# Shaping a minibinder to a Nippostrongylus SCP domain

Our site was marked by a histidine, lying beside an exposed strand edge on an SCP domain-containing protein from Nippostrongylus brasiliensis. Against it we had a 68-residue minibinder with two strands and a helix. All the structures and binding changes you will hear about were computed, and none was measured.

The target: MTDEARRMLIDKHNQLRVQTAKGLAEDPKSATGFAPKGSAMKKLKYDCEIEASAQAYTNLCKGLQHSYGQYGENIWMIFAENYNRKDVVDWAPQSWFDELKQYGVGEKNVFNASMMNVGHYTQVVWGDTDRFGCGFKSCAGSGYTALICQYAPPGNWLDSPIYKVGEPCSACPVGTTCEDGALCA

The starting binder, our first lead: PWRLFFQVQPNDKDDALIVKATMVYPRKGDDDDEEEEEEERRRANEELQRLFELLLALARERRRRRRR

In silico complex, binder last:
Amino acid sequence: MTDEARRMLIDKHNQLRVQTAKGLAEDPKSATGFAPKGSAMKKLKYDCEIEASAQAYTNLCKGLQHSYGQYGENIWMIFAENYNRKDVVDWAPQSWFDELKQYGVGEKNVFNASMMNVGHYTQVVWGDTDRFGCGFKSCAGSGYTALICQYAPPGNWLDSPIYKVGEPCSACPVGTTCEDGALCA
Amino acid sequence: PWRLFFQVQPNDKDDALIVKATMVYPRKGDDDDEEEEEEERRRANEELQRLFELLLALARERRRRRRR
């Protein structure tokens, strides 16, 4: 990972969390056309220990497998070798998030078994997640390029809220401030 | 108890295949048996590995066709 790629990943995740928390994320299953506003969306920090975990796992070039460590995990893989890192870190978070617009979630905003097709989106915007890190590798001998991001606390718990619904920052934890008009930091 | 899912799509630019996977966790409080969880993880990764091998073979076939 490079400092530029880390910045792109941080900024993109937090931009998408702002968009969602402000009620500006399109959702074809919502009566309003948008996912509900988020009242306690945490701002993600990039975490070097999580990056080390994600990069070590990505370097193993094990094909399409989860690590099953202590972190939530989103995998993006393209079956082309030596794919450009800047392109992948730009595309992957948006590709994960775009599941919301493609399939929809609806206003209930509770992760459940019928939402399997949006699980990358739900981890990206998981309200209680507050830190993440990613690994990138061109696994040239194995025929693919991958970006793997790991998240803490893990998201995607069945029957748990994706994020708390309400006006932006109205339920931020004590000791945090409202940043970017929408994120608890 | 299901643990993961994936999506496959072509890349718009060069027709390369993209696959995405994510972790999913059971209802909090439903976690009974560590050995049972380990078995489910093994099965899930076996399914993903089969998908990986299929997609890799498909990607190689698509590249071969472009030579024509």

Mutations are always the binder's, and three-letter residues are the target's unless I say otherwise. Each variant was built on the current lead.

## 1. A21S+M23L+R41V+L56A

On the binder's second strand, the alanine touched Ile75 and the methionine His66, Tyr68 and Glu73. On its helix, the arginine met Tyr68 and the leucine Phe79 and Gly143. This set was predicted to underperform the current lead. Serine gained a hydrogen bond to His66, but the helix lost one there and left Gly143, perhaps offsetting the gain.

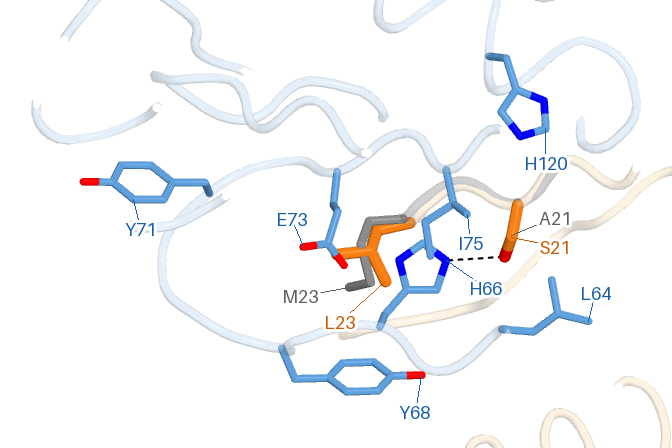
A21S and M23L near target His66, Tyr68 and Ile75, with old side chains gray, new ones orange and target residues blue. The close-ups each come from a single predicted structure, whose polar contacts are dashed; the text counts only contacts that most of the models share.

## 2. F5H+Q7R+A21S

A21S returned with two first-strand mutations, where phenylalanine covered Met116, Asn117 and His120, and glutamine hydrogen-bonded to Glu99 and Asn117. Following these changes, the target was predicted to be bound about as well as before. The serine's bond may have balanced weaker first-strand contacts. The lead stayed.

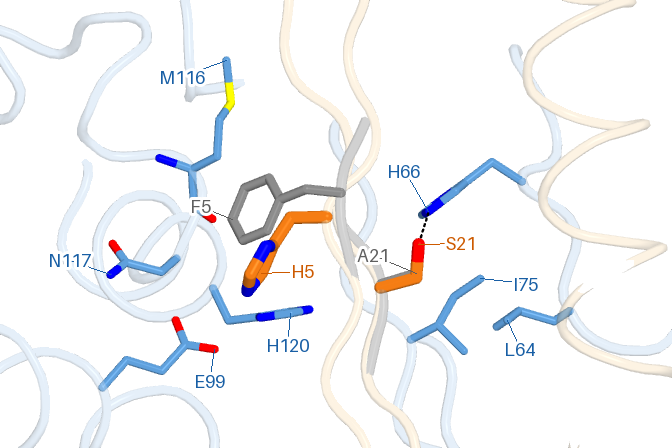
A21S and F5H near target His66, Met116 and His120.

## 3. L4M+T22I+L48V+L56F

The leucines touched His66, Leu64 and Phe79 respectively, while the second-strand threonine hydrogen-bonded to Glu73, Asn74 and Asn156. When these mutations were introduced, predicted binding declined sharply. Isoleucine lost those bonds, and its bulk may have crowded the space by Gly119 and His120.

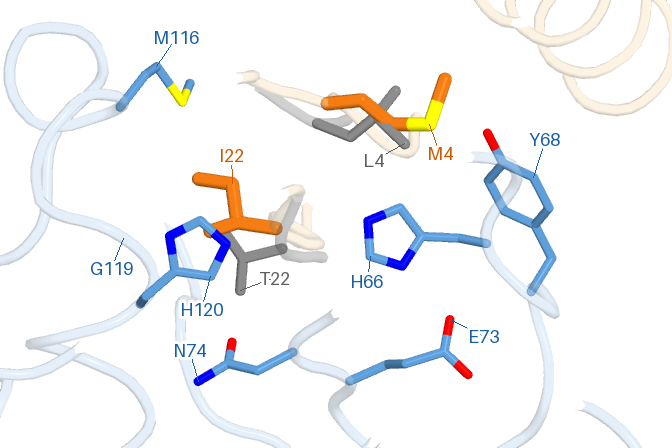
T22I and L4M near target His66, Asn74 and His120.

## 4. F5K+P26F+R41V+F52L

Besides revisiting positions 5 and 41, this variant replaced a loop proline grazing Trp157 and a helix phenylalanine nestled among Gly63, Leu64, Met77, Phe79 and Tyr144. It fell far below the lead in predicted binding. Lysine found no stable partner and leucine reached only Phe79, so lost hydrophobic cover was a likely cause.

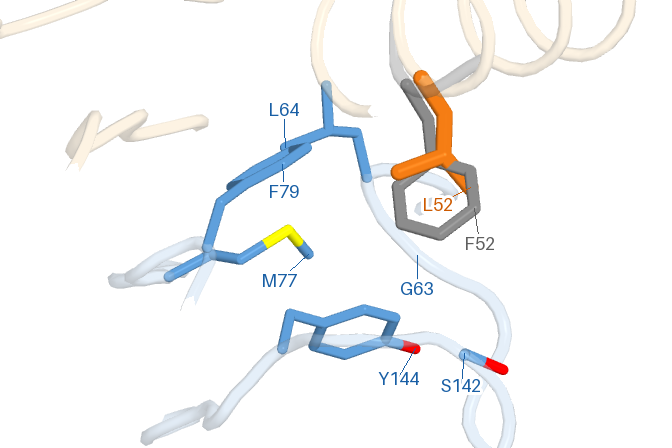
F52L near target Leu64, Met77, Phe79 and Tyr144.

## 5. L17D+I18V+K20L+L48Y

Along the second strand, position 17 paired with Phe79's backbone, isoleucine touched Trp76 and Ile78, and lysine bonded to Ser95 and Glu99. The helix leucine met Leu64. Afterwards, the target was expected to be bound less well. Leucine at 20 kept the lysine's aromatic neighbours but lost its hydrogen bonds and salt bridge, a plausible cost.

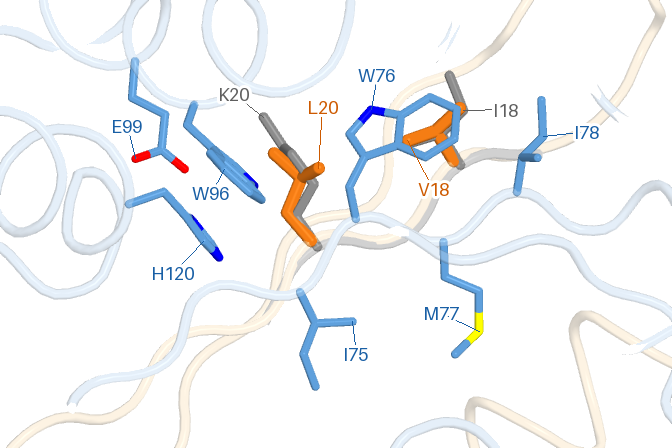
K20L and I18V near target Trp76, Trp96 and Glu99.

## 6. Q7N+Q9L+I18Y+Y25V

The first glutamine bonded to Glu99, the second skimmed Ser95, and the isoleucine lay on Trp76. The loop tyrosine rested against Pro154, Asn156 and Trp157 and bonded to Tyr71's backbone. With these mutations, computed binding declined. The new tyrosine reached Ser95, but asparagine lost its predecessor's bonds and valine lost Tyr71 and Pro154, probably through shorter reach.

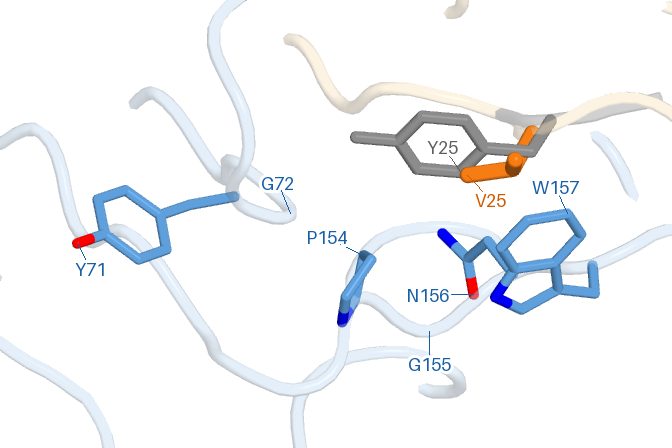
Y25V near target Tyr71, Pro154 and Trp157.

## 7. T22H+R41S+L48P+L55F

The threonine sat against Gly119 and His120, and the three helix residues touched Tyr68, Leu64 and Phe79. This set was predicted to underperform the lead badly. No reliable binding pose emerged, so I can only guess that histidine was too large or proline disrupted the helix.

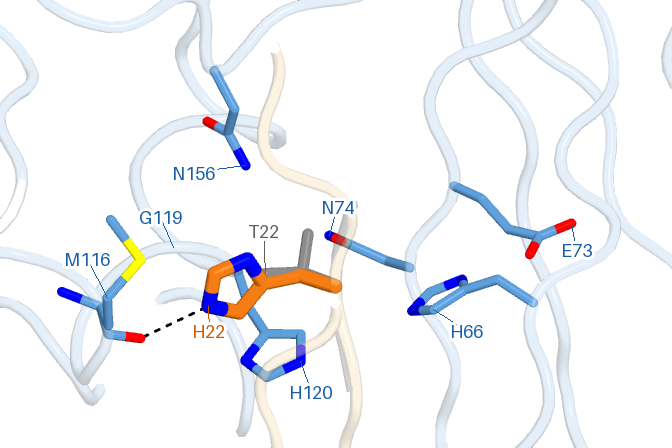
T22H near target Asn74, Gly119 and His120.

## 8. F5H+A21S+M23Y

Here the phenylalanine by Met116, the alanine by Ile75 and the methionine by Tyr68 changed together. The target was then predicted to be bound about equally well, leaving the lead in place. All three new side chains made hydrogen bonds, but binder Lys20 and Thr22 each lost one, perhaps cancelling the benefit.

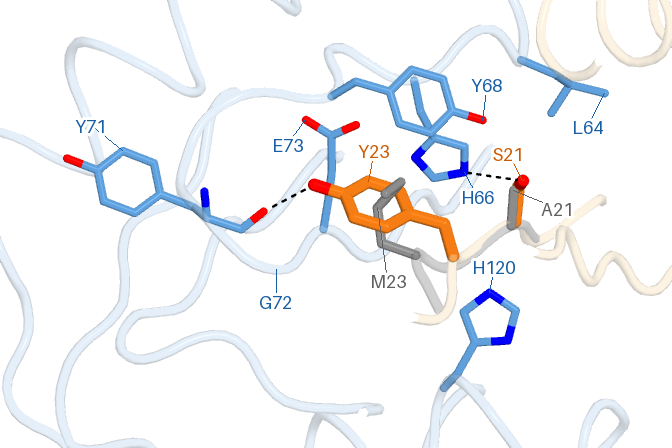
A21S and M23Y near target His66, Tyr68 and Tyr71.

## 9. A21S+T22V+Y25R+R41I

The old residues touched Ile75, Asn74, Pro154 and Tyr68, in that order. On introducing the mutations, modelled binding declined. Valine gave up threonine's side-chain bonds, arginine bonded to the Gly69 and Tyr71 backbones, and strand pairing with Glu73 disappeared. I could not single out a cause.

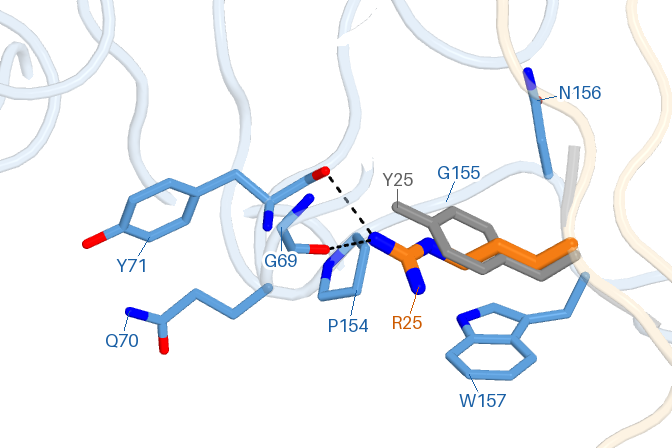
Y25R near target Gly69, Tyr71 and Trp157.

## 10. I18Y+R41H+F52M

These mutations replaced the isoleucine on Trp76, the arginine on Tyr68 and the phenylalanine beside Leu64. The variant stood below the lead in predicted binding. Methionine missed Leu64, and the helix lost bonds to Gln65 and His66, suggesting that the ring had helped seat it.

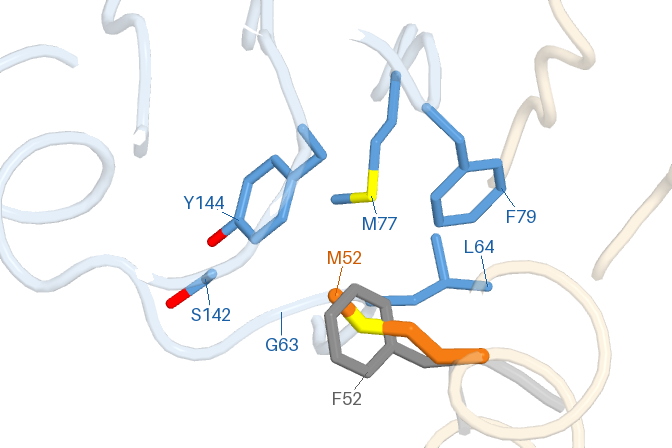
F52M near target Leu64, Met77 and Phe79.

## 11. A21D+L48V+L51F+F52I

The alanine faced Ile75, and all three helix residues touched Leu64. Following these changes, the target was expected to be bound far less well. Aspartate bonded to His66, though partly burying its charge may have been costly. Phenylalanine at 51 lost steady contact, and isoleucine at 52 kept only Leu64.

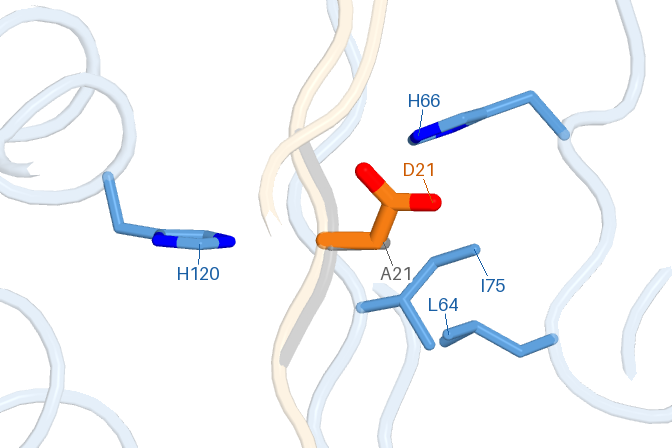
A21D near target Leu64, His66 and Ile75.

## 12. V19A+A21S+M23Y

We saw the last two mutations before, beside His66. V19A shortened a second-strand valine touching Leu64, Met77 and Phe79. When the three were introduced, predicted binding improved, giving a new lead. Serine bonded to His66 and tyrosine to Tyr71's backbone. Variant 8 had both too, so the difference lay in gaining alanine at 19, keeping phenylalanine at 5, or both.

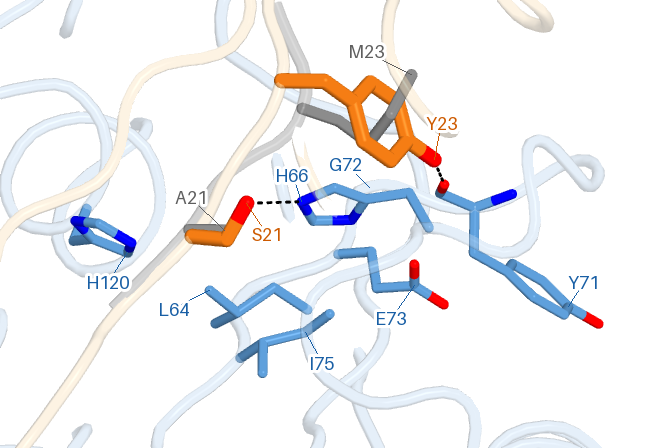
A21S and M23Y near target His66, Tyr71 and Ile75.

## 13. R3L+L4A+A16L+V24S

The first-strand arginine and leucine hardly met the target. The loop alanine touched Ile78, and the second-strand valine Phe111, Met116 and Leu158. This set was predicted to outperform the lead, and replaced it. Leucine at 3 covered Ala113, Met116 and Leu158, leucine at 16 added Tyr83, and serine reached Asn156. Broader hydrophobic contact probably helped.

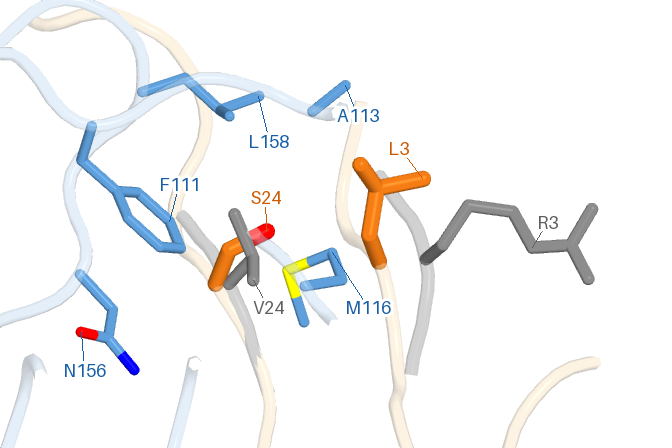
V24S and R3L near target Phe111, Met116 and Leu158.

## 14. L3K+Q7E+Y25G+R63A

This variant replaced that new leucine at 3, the glutamine by Glu99, the tyrosine on Pro154 and Trp157, and a helix arginine brushing Phe79. The target was then predicted to be bound more weakly. Lysine kept only Met116, glutamate approached the like-charged Glu99, and glycine kept just a backbone link to Asn156. Any could have hurt.

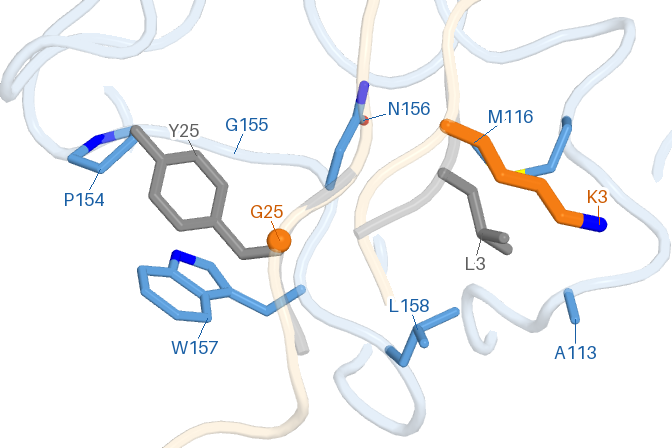
Y25G and L3K near target Met116, Pro154 and Trp157.

## 15. Y23E+P26M+K28R

The tyrosine lay against His66, Tyr68 and Glu73, and the loop proline and lysine were near Trp157. With these mutations, computed binding declined. Methionine reached Leu158, but arginine lost steady contact, and glutamate was probably repelled by Glu73.

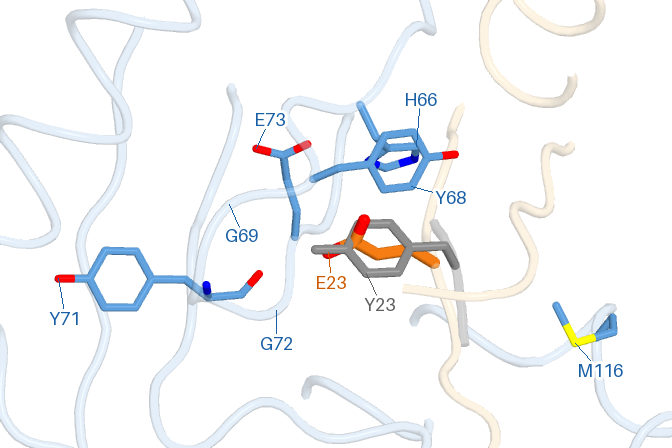
Y23E near target His66, Tyr68 and Glu73.

## 16. N11Q+L17F+K28R+N45Q

The loop asparagine bonded to Tyr83, the leucine touched Phe79, the lysine met Trp157, and the helix asparagine bonded to His66's backbone. This set trailed the lead in predicted binding. Both glutamines lost the asparagines' bonds, perhaps by being too long, although position 45 found Gln65.

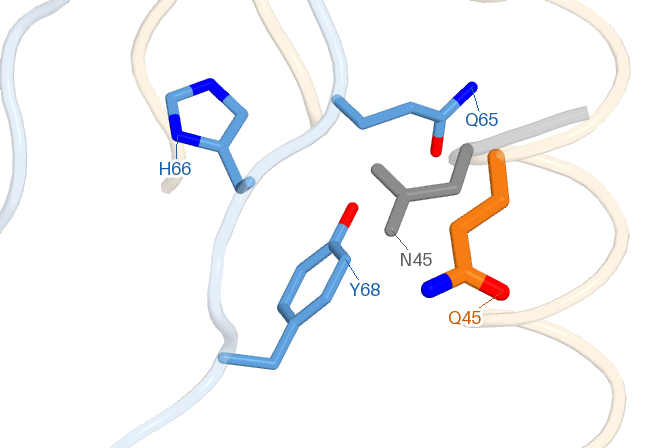
N45Q near target Gln65, His66 and Tyr68.

## 17. K13G+A19S+K20P

The loop lysine touched Trp91, the alanine paired with Met77, and the strand lysine held Glu99. Following these mutations, the target was expected to be bound far less well. Glycine left Trp91, the salt bridge vanished, and positions 19 and 20 changed partners. Proline, lacking a backbone NH, may have forced the strand out of register.

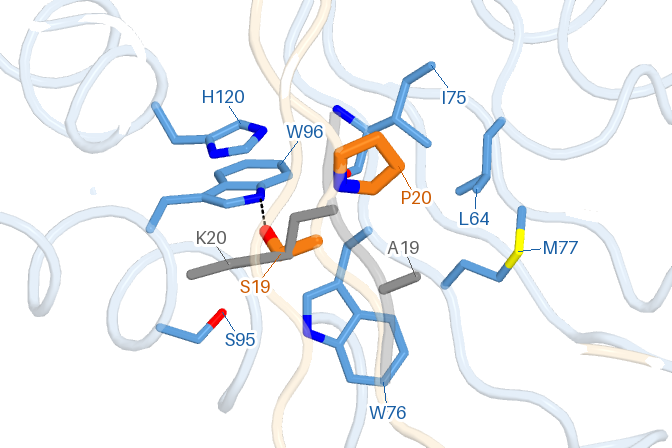
K20P and A19S near target Ile75, Met77 and Trp96.

## 18. F5Y+L16H+T22V+Y23F

The phenylalanine touched Met116, the leucine Ile78 and Tyr83, and the threonine and tyrosine bonded to Asn74 and Tyr71 respectively. When these mutations were introduced, predicted binding improved, and the lead changed. Histidine bonded to Phe79's backbone, a possible contributor, and the new tyrosine kept Met116. Valine and phenylalanine lost polar bonds, which apparently were dispensable here.

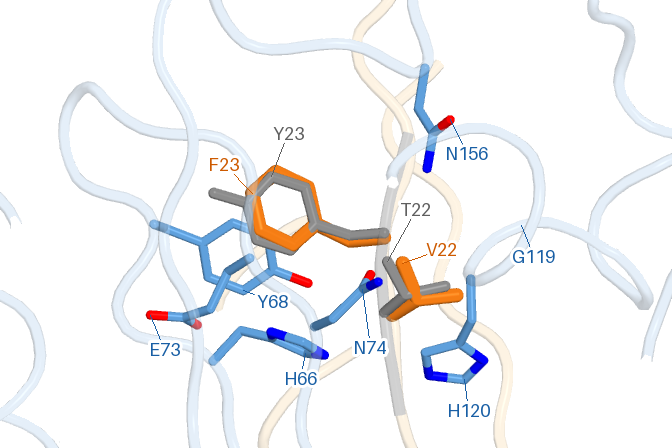
Y23F and T22V near target Tyr68, Asn74 and His120.

## What the target wanted

Variant 18, carrying forward variants 12 and 13, was the best overall, with a confidently modelled interface and predicted binding far better than the start's.

Its sequence: PWLAYFQVQPNDKDDHLIAKSVFSYPRKGDDDDEEEEEEERRRANEELQRLFELLLALARERRRRRRR

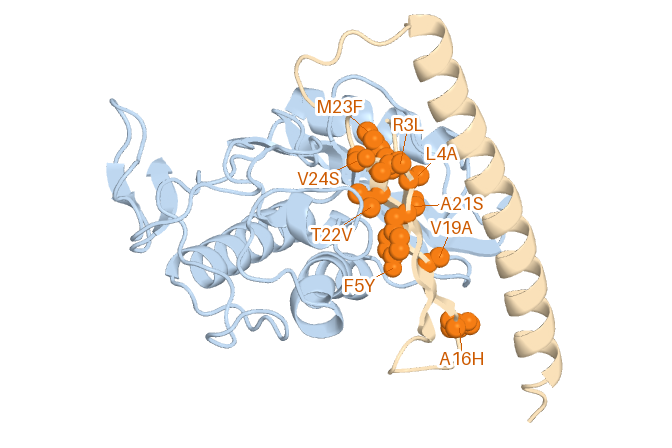
The final complex, target pale blue and binder pale orange, with side chains that differ from the start as orange spheres.

Mutations always came in groups, so take these preferences as inferences. The predictions favored an intact binder strand paired with Ile75, Met77 and Phe79. Along it, they favored alanine at 19, lysine at 20 for Ser95 and Glu99, serine at 21 for His66, a compact valine or threonine at 22, and an aromatic ring at 23.

Around that strand, they favored binder Leu3 and an aromatic residue at 5 over Met116, Tyr25 against Pro154 and Trp157, and Phe52 in the Leu64 and Met77 patch. Binder Asn11 and Asn45 supplied well-placed hydrogen bonds, as did His16.

They disfavored acidic side chains near Glu73 or Glu99, bulk at 22, prolines at 20 or 48, and giving up the rings at 25 and 52.